# Fitting a minibinder to a *Pseudomonas* integrase

The binder covers a surface of helices and loops on a tyrosine-type recombinase/integrase from *Pseudomonas*. This surface is rich in basic side chains, with exposed backbone groups and a small hydrophobic patch among them. The structures and outcomes described here all come from computational prediction, and no binding has been measured.

Target sequence: MLPRIRLADRRNHAALPWQQLPSFMAALKASTDLSSIAVELTVLCALRTSEVISGSWGEIDLKDEIWTIPASRMKAGRQHRVPLSKAALETLRRLKAESNGELLFPGRTAGRPLSNMAMLQKIRGMDEISLKNDGPGWRNEAGEAITMHGFRSSFRDWAAETTHFANIVSEMALAHKISNATEAAYRRGDLLEKRKQLMEAWACFALSGCKST

Starting binder, 75 residues: MDDDDDDLFDDLDEEAIEEFIKIAYAWMKYYSDGGDPYYFRQADDSFEDYMDKYGIDDEDFELLFNKAERKVRNQ

At the start, the binder's fourth helix makes much of the contact, directing acidic side chains at the target's basic residues and backbone. Aromatic residues from helices 2, 3 and 4 gather around target M117. Each step mutates the parent sequence, meaning the best binder so far.

## 1. W27Y/A43V

Binder W27, in helix 2, rests against target M117 and Q121, while A43, in binder helix 3, has no steady contact with the target. The variant is far superior by the score and becomes the parent sequence.

Y27 keeps both partners and V43 remains out of contact. Elsewhere, binder Y31 gains a hydrogen bond to target E128, binder R73 loses its salt bridge to that residue, and binder R41 meets target R108. The smaller ring or the larger aliphatic side chain may seat the helices better, but their effects cannot be separated.

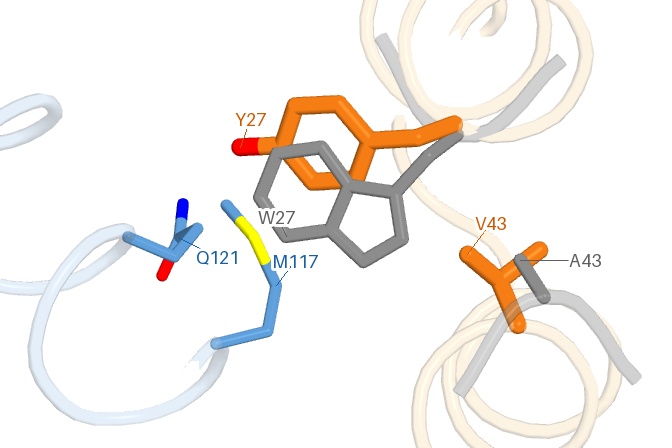
W27Y/A43V with target M117 and Q121, showing old side chains in gray, new ones in orange and target residues in blue. The close-ups each come from a single predicted structure, whose polar contacts are dashed; the text follows the consensus of the predictions, so the two can differ.

## 2. E48R/E62R

Binder E48, in helix 3, touches target S115 and hydrogen-bonds to N116. Binder E62, in helix 4, lies against target L120, T147 and M148 and hydrogen-bonds to the backbone of M148 and H149. The pair is predicted to destabilize the complex severely.

No reliable pose emerges. Arginine cannot replace a carboxylate as a hydrogen-bond acceptor, and this basic surface probably repels it.

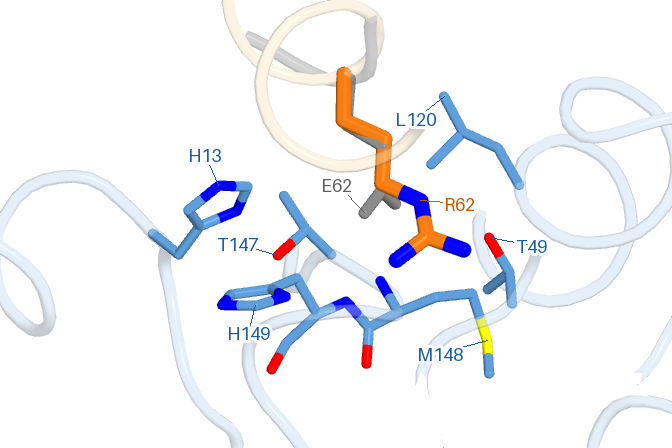
E62R laid onto the parent's pose, with target H13, T49, L120, T147, M148 and H149.

## 3. D45M/D58E

Binder D45, in helix 3, hydrogen-bonds to target T109 and forms a salt bridge with R112. Binder D58, in helix 4, bonds to the backbone and side chains of target T49 and S50. This variant is far inferior by the score.

The binder cannot be placed with confidence. Methionine removes a polar group, and glutamate may be too long for the close network that aspartate makes. Either could contribute.

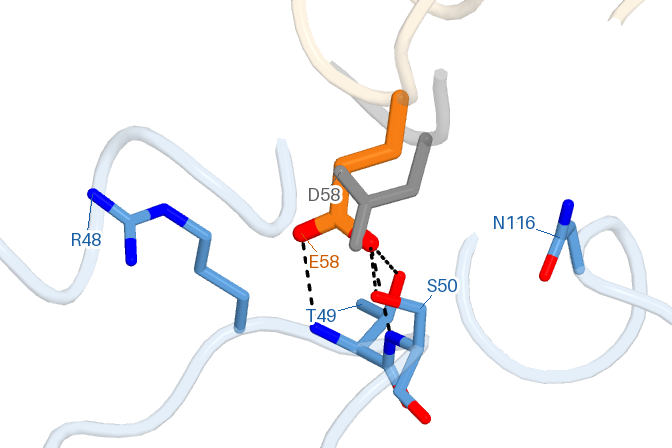
D58E with target R48, T49, S50 and N116.

## 4. R41H/E48D

In helix 3, binder R41 leans on target R108 and T109, and binder E48 engages target S115 and N116. The mutations are predicted to be harmless but bring no gain, so the parent sequence stays.

H41 still touches target R108, and D48 reproduces the glutamate's contacts. Position 48 appears to accept a carboxylate of either length.

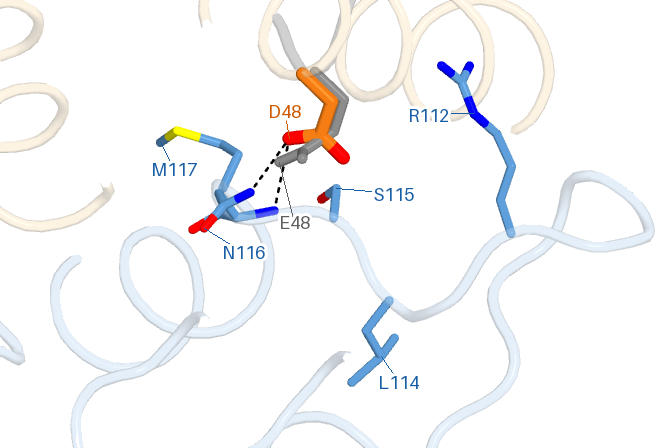
E48D with target R112, S115 and N116.

## 5. D45A/N66L

Binder D45 engages target T109 and R112, while binder N66, in helix 4, hydrogen-bonds to target R124. Together the mutations are predicted to diminish binding.

A45 has no lasting contact, and L66 only grazes target R124, A145 and T147. The pose shifts, and binder E48 trades its bond to the backbone of target N116 for a salt bridge with target R112. Losing polar attachments on two helices plausibly accounts for the decline.

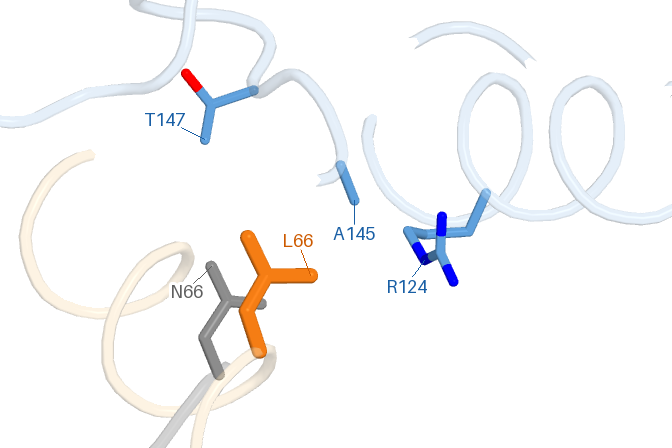
N66L with target R124, A145 and T147.

## 6. E48Y/F61S

Binder E48 hydrogen-bonds to target N116, and binder F61, in helix 4, covers target N116 and M117. The result is inferior to the parent sequence by the score.

The binder shifts, and both new side chains merely brush their former partners. Tyrosine probably cannot copy the carboxylate's bonding geometry, while serine seems too small to fill the space left by a ring.

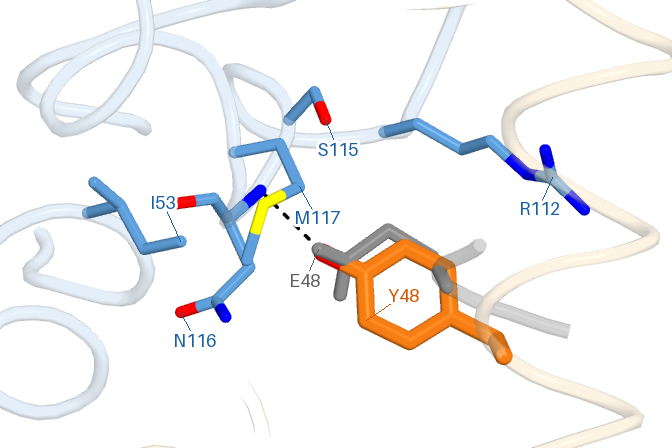
E48Y with target R112, S115, N116 and M117.

## 7. F40L/D45E

Binder F40, in helix 3, lies against target R108, and binder D45 holds target T109 and R112. By the score the variant is about level with the parent sequence, which is retained.

L40 has only a glancing contact with target R108, and E45 keeps just the hydrogen bond to target T109. Binder positions 45 and 49 both lose their salt bridges to target R112, and binder Y31 leaves target E128. These contacts therefore seem dispensable, at least in this variant.

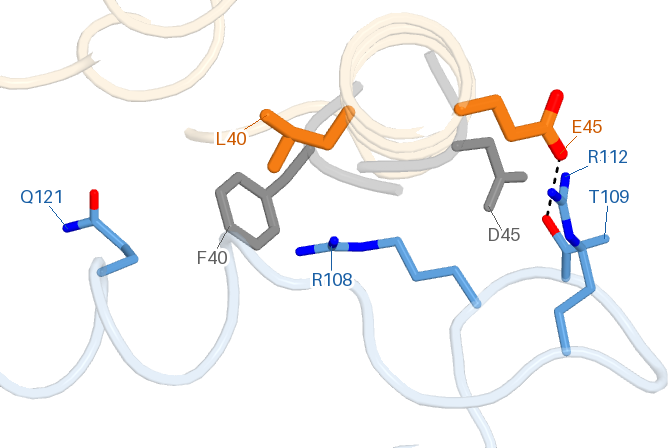
F40L/D45E with target R108, T109, R112 and Q121.

## 8. D45A/F65Y

Binder D45 bonds to target T109 and R112, and binder F65, in helix 4, sits on target M117, L120 and R124. This combination is predicted to be harmful.

A45 makes no steady contact, while Y65 keeps target M117 and L120 but loses R124. Both variants containing D45A fall behind whereas the one with D45E does not, which suggests that the bond to target T109 or the negative charge is useful. The added hydroxyl of Y65 may also carry a cost.

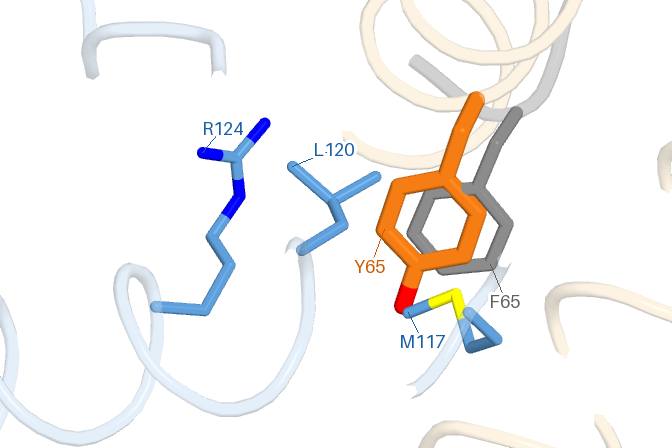
F65Y with target M117, L120 and R124.

## 9. F47Y/D49L

In helix 3, binder F47 contacts target M117, and binder D49 forms a salt bridge with target R112. The mutations are predicted to diminish binding sharply.

Y47 still meets target M117, but L49 has no partner and the pose moves. The same salt bridge disappears harmlessly in step 7, so its loss is an incomplete explanation. A poorly accommodated hydroxyl or the reduced negative charge may matter more.

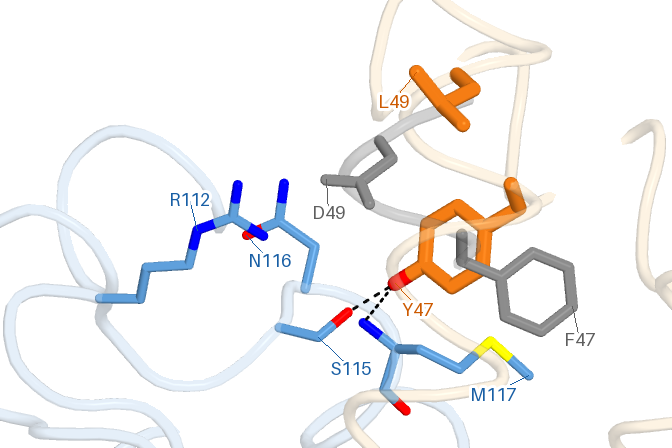
F47Y/D49L with target R112, S115, N116 and M117.

## 10. R41Y/E59M

Binder R41 touches target R108 and T109. Binder E59, in helix 4, forms salt bridges with target R48 and K75, rests on target H149 and bonds through its backbone to target H13. A large destabilization of the complex is predicted.

No dependable arrangement is found. Methionine has similar reach to glutamate but no charge to offer two basic neighbors, a likely cost, although the tyrosine may share responsibility.

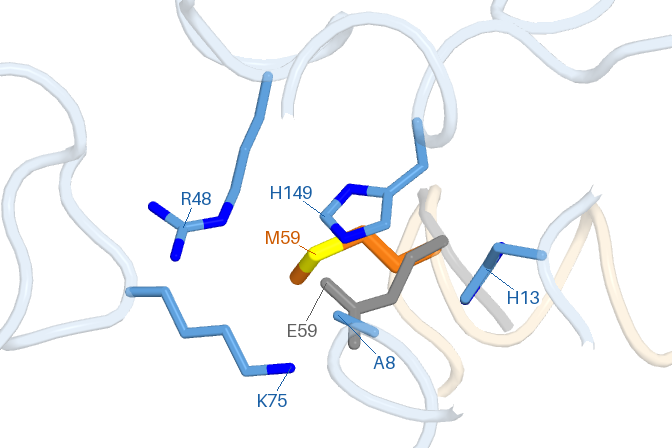
E59M with target H13, R48, K75 and H149.

## 11. D58E/E59Y

These adjacent binder acids serve different partners: D58 bonds to target T49 and S50, and E59 pairs with target R48 and K75. Replacing them is predicted to be very harmful.

The binder's placement becomes uncertain, as with D58E in step 3. Lengthening one acid and removing the other probably disrupts a closely fitted polar site, though neither mutation is tested alone.

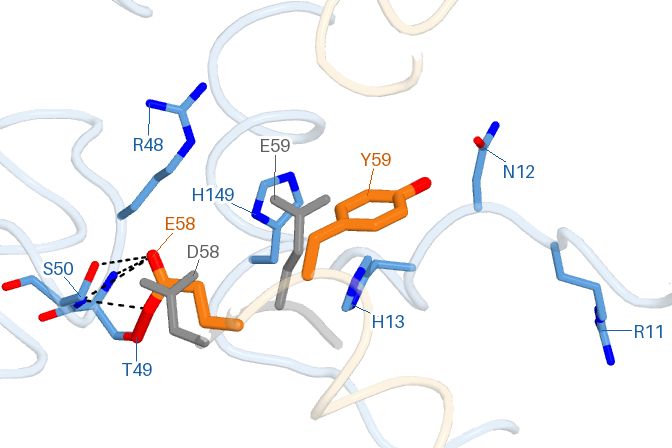
D58E/E59Y with target H13, R48, T49, S50 and H149.

## 12. D49N/E59D

Binder D49 pairs with target R112, and binder E59 with target R48 and K75. The variant proves far inferior by the score.

D59 keeps the glutamate's contacts and adds a hydrogen bond to target H149. N49 loses its partner, and binder E48 takes up target R112. Binder R41 and D45 also lose contacts with target R108 and T109, respectively. Helix 3 may be less well seated, but the contacts do not readily explain so large a drop.

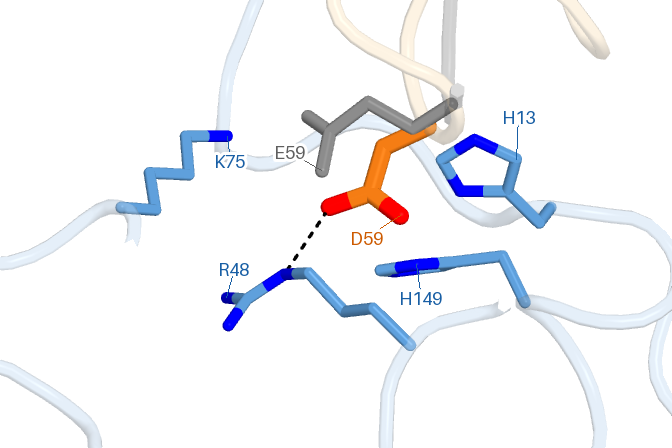
E59D with target H13, R48, K75 and H149.

## 13. F47H/F61Y

Binder F47 and F61 both press against target M117, and F61 also touches target N116. The mutations are predicted to destabilize the complex greatly.

The prediction yields no trustworthy pose. Both replacements are aromatic but more polar, and burying their polar atoms beside a methionine may cost hydrogen bonds to water that the interface cannot replace.

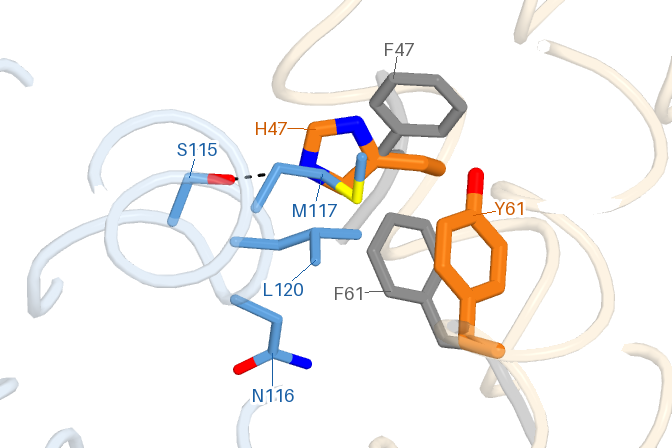
F47H/F61Y with target S115, N116, M117 and L120.

## 14. Y31R/Y54H

Binder Y31, in helix 2, touches and hydrogen-bonds to target E128, while binder Y54, in helix 3, has no steady target contact. The pair is predicted to boost binding and is carried forward as the new parent sequence.

R31 forms a salt bridge with target E128, and binder Y30 gains a hydrogen bond to target Q121, although binder D44 and D45 lose some packing. Charge pairing is the likeliest source of the gain, but an indirect effect of H54, which stays out of contact, cannot be excluded.

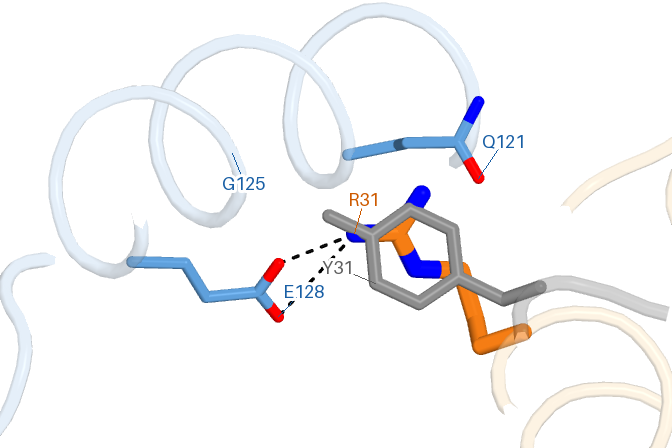
Y31R with target Q121, G125 and E128.

## 15. F40A/E59S

In the new parent sequence, binder F40 rests on target M117, A118 and Q121. Binder E59 pairs with target K75 and contacts H13 and H149. The mutations are predicted to diminish binding greatly.

A40 loses the ring's contacts, and S59 keeps target H13 and H149 but lacks the salt bridge. Binder Y30 loses its bond to target Q121, and binder R41 comes close to the like charge of target R108. Lost packing and poorer electrostatics may both contribute.

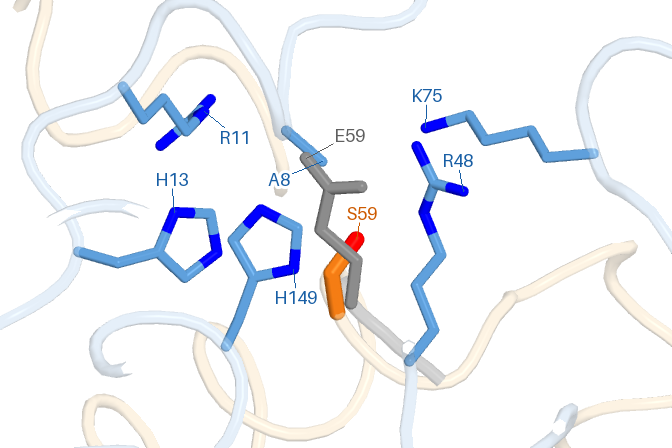
E59S with target H13, R48, K75 and H149.

## What this target wants from a binder

The best design is the product of step 14. It carries W27Y/Y31R/A43V/Y54H and is far superior to the start by the score, with a confidently predicted interface.

Final sequence: MDDDDDDLFDDLDEEAIEEFIKIAYAYMKYRSDGGDPYYFRQVDDSFEDYMDKHGIDDEDFELLFNKAERKVRNQ

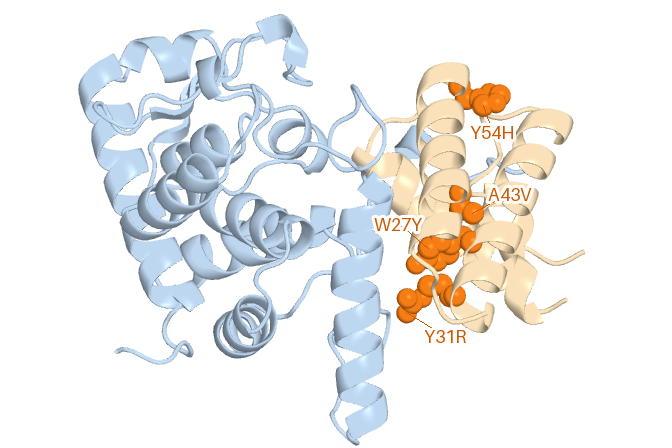
The final complex, with the target in pale blue, the binder in pale orange and side chains that differ from the start as orange spheres.

The predictions favor acids early in binder helix 4: aspartate at 58 for target T49 and S50, glutamate at 59 for target K75, and glutamate at 62 for the backbone of target M148 and H149. Around target M117 they favor nonpolar rings, with phenylalanine at binder positions 47, 61 and 65, supported by tyrosine at 27 and a sizable hydrophobic residue at 40.

The preferred binder also has asparagine at 66 for target R124, arginine at 31 for target E128, and acids at 45, 48 and 49 facing the target stretch from T109 to N116. Binder positions 45 and 48 appear to tolerate either acid.

The predictions disfavor reversing or removing these interface charges, changing the length of the acids at 58 and 59, and making the central phenylalanines small or polar. Because every mutation is tested with a partner, each preference for a single position remains an inference.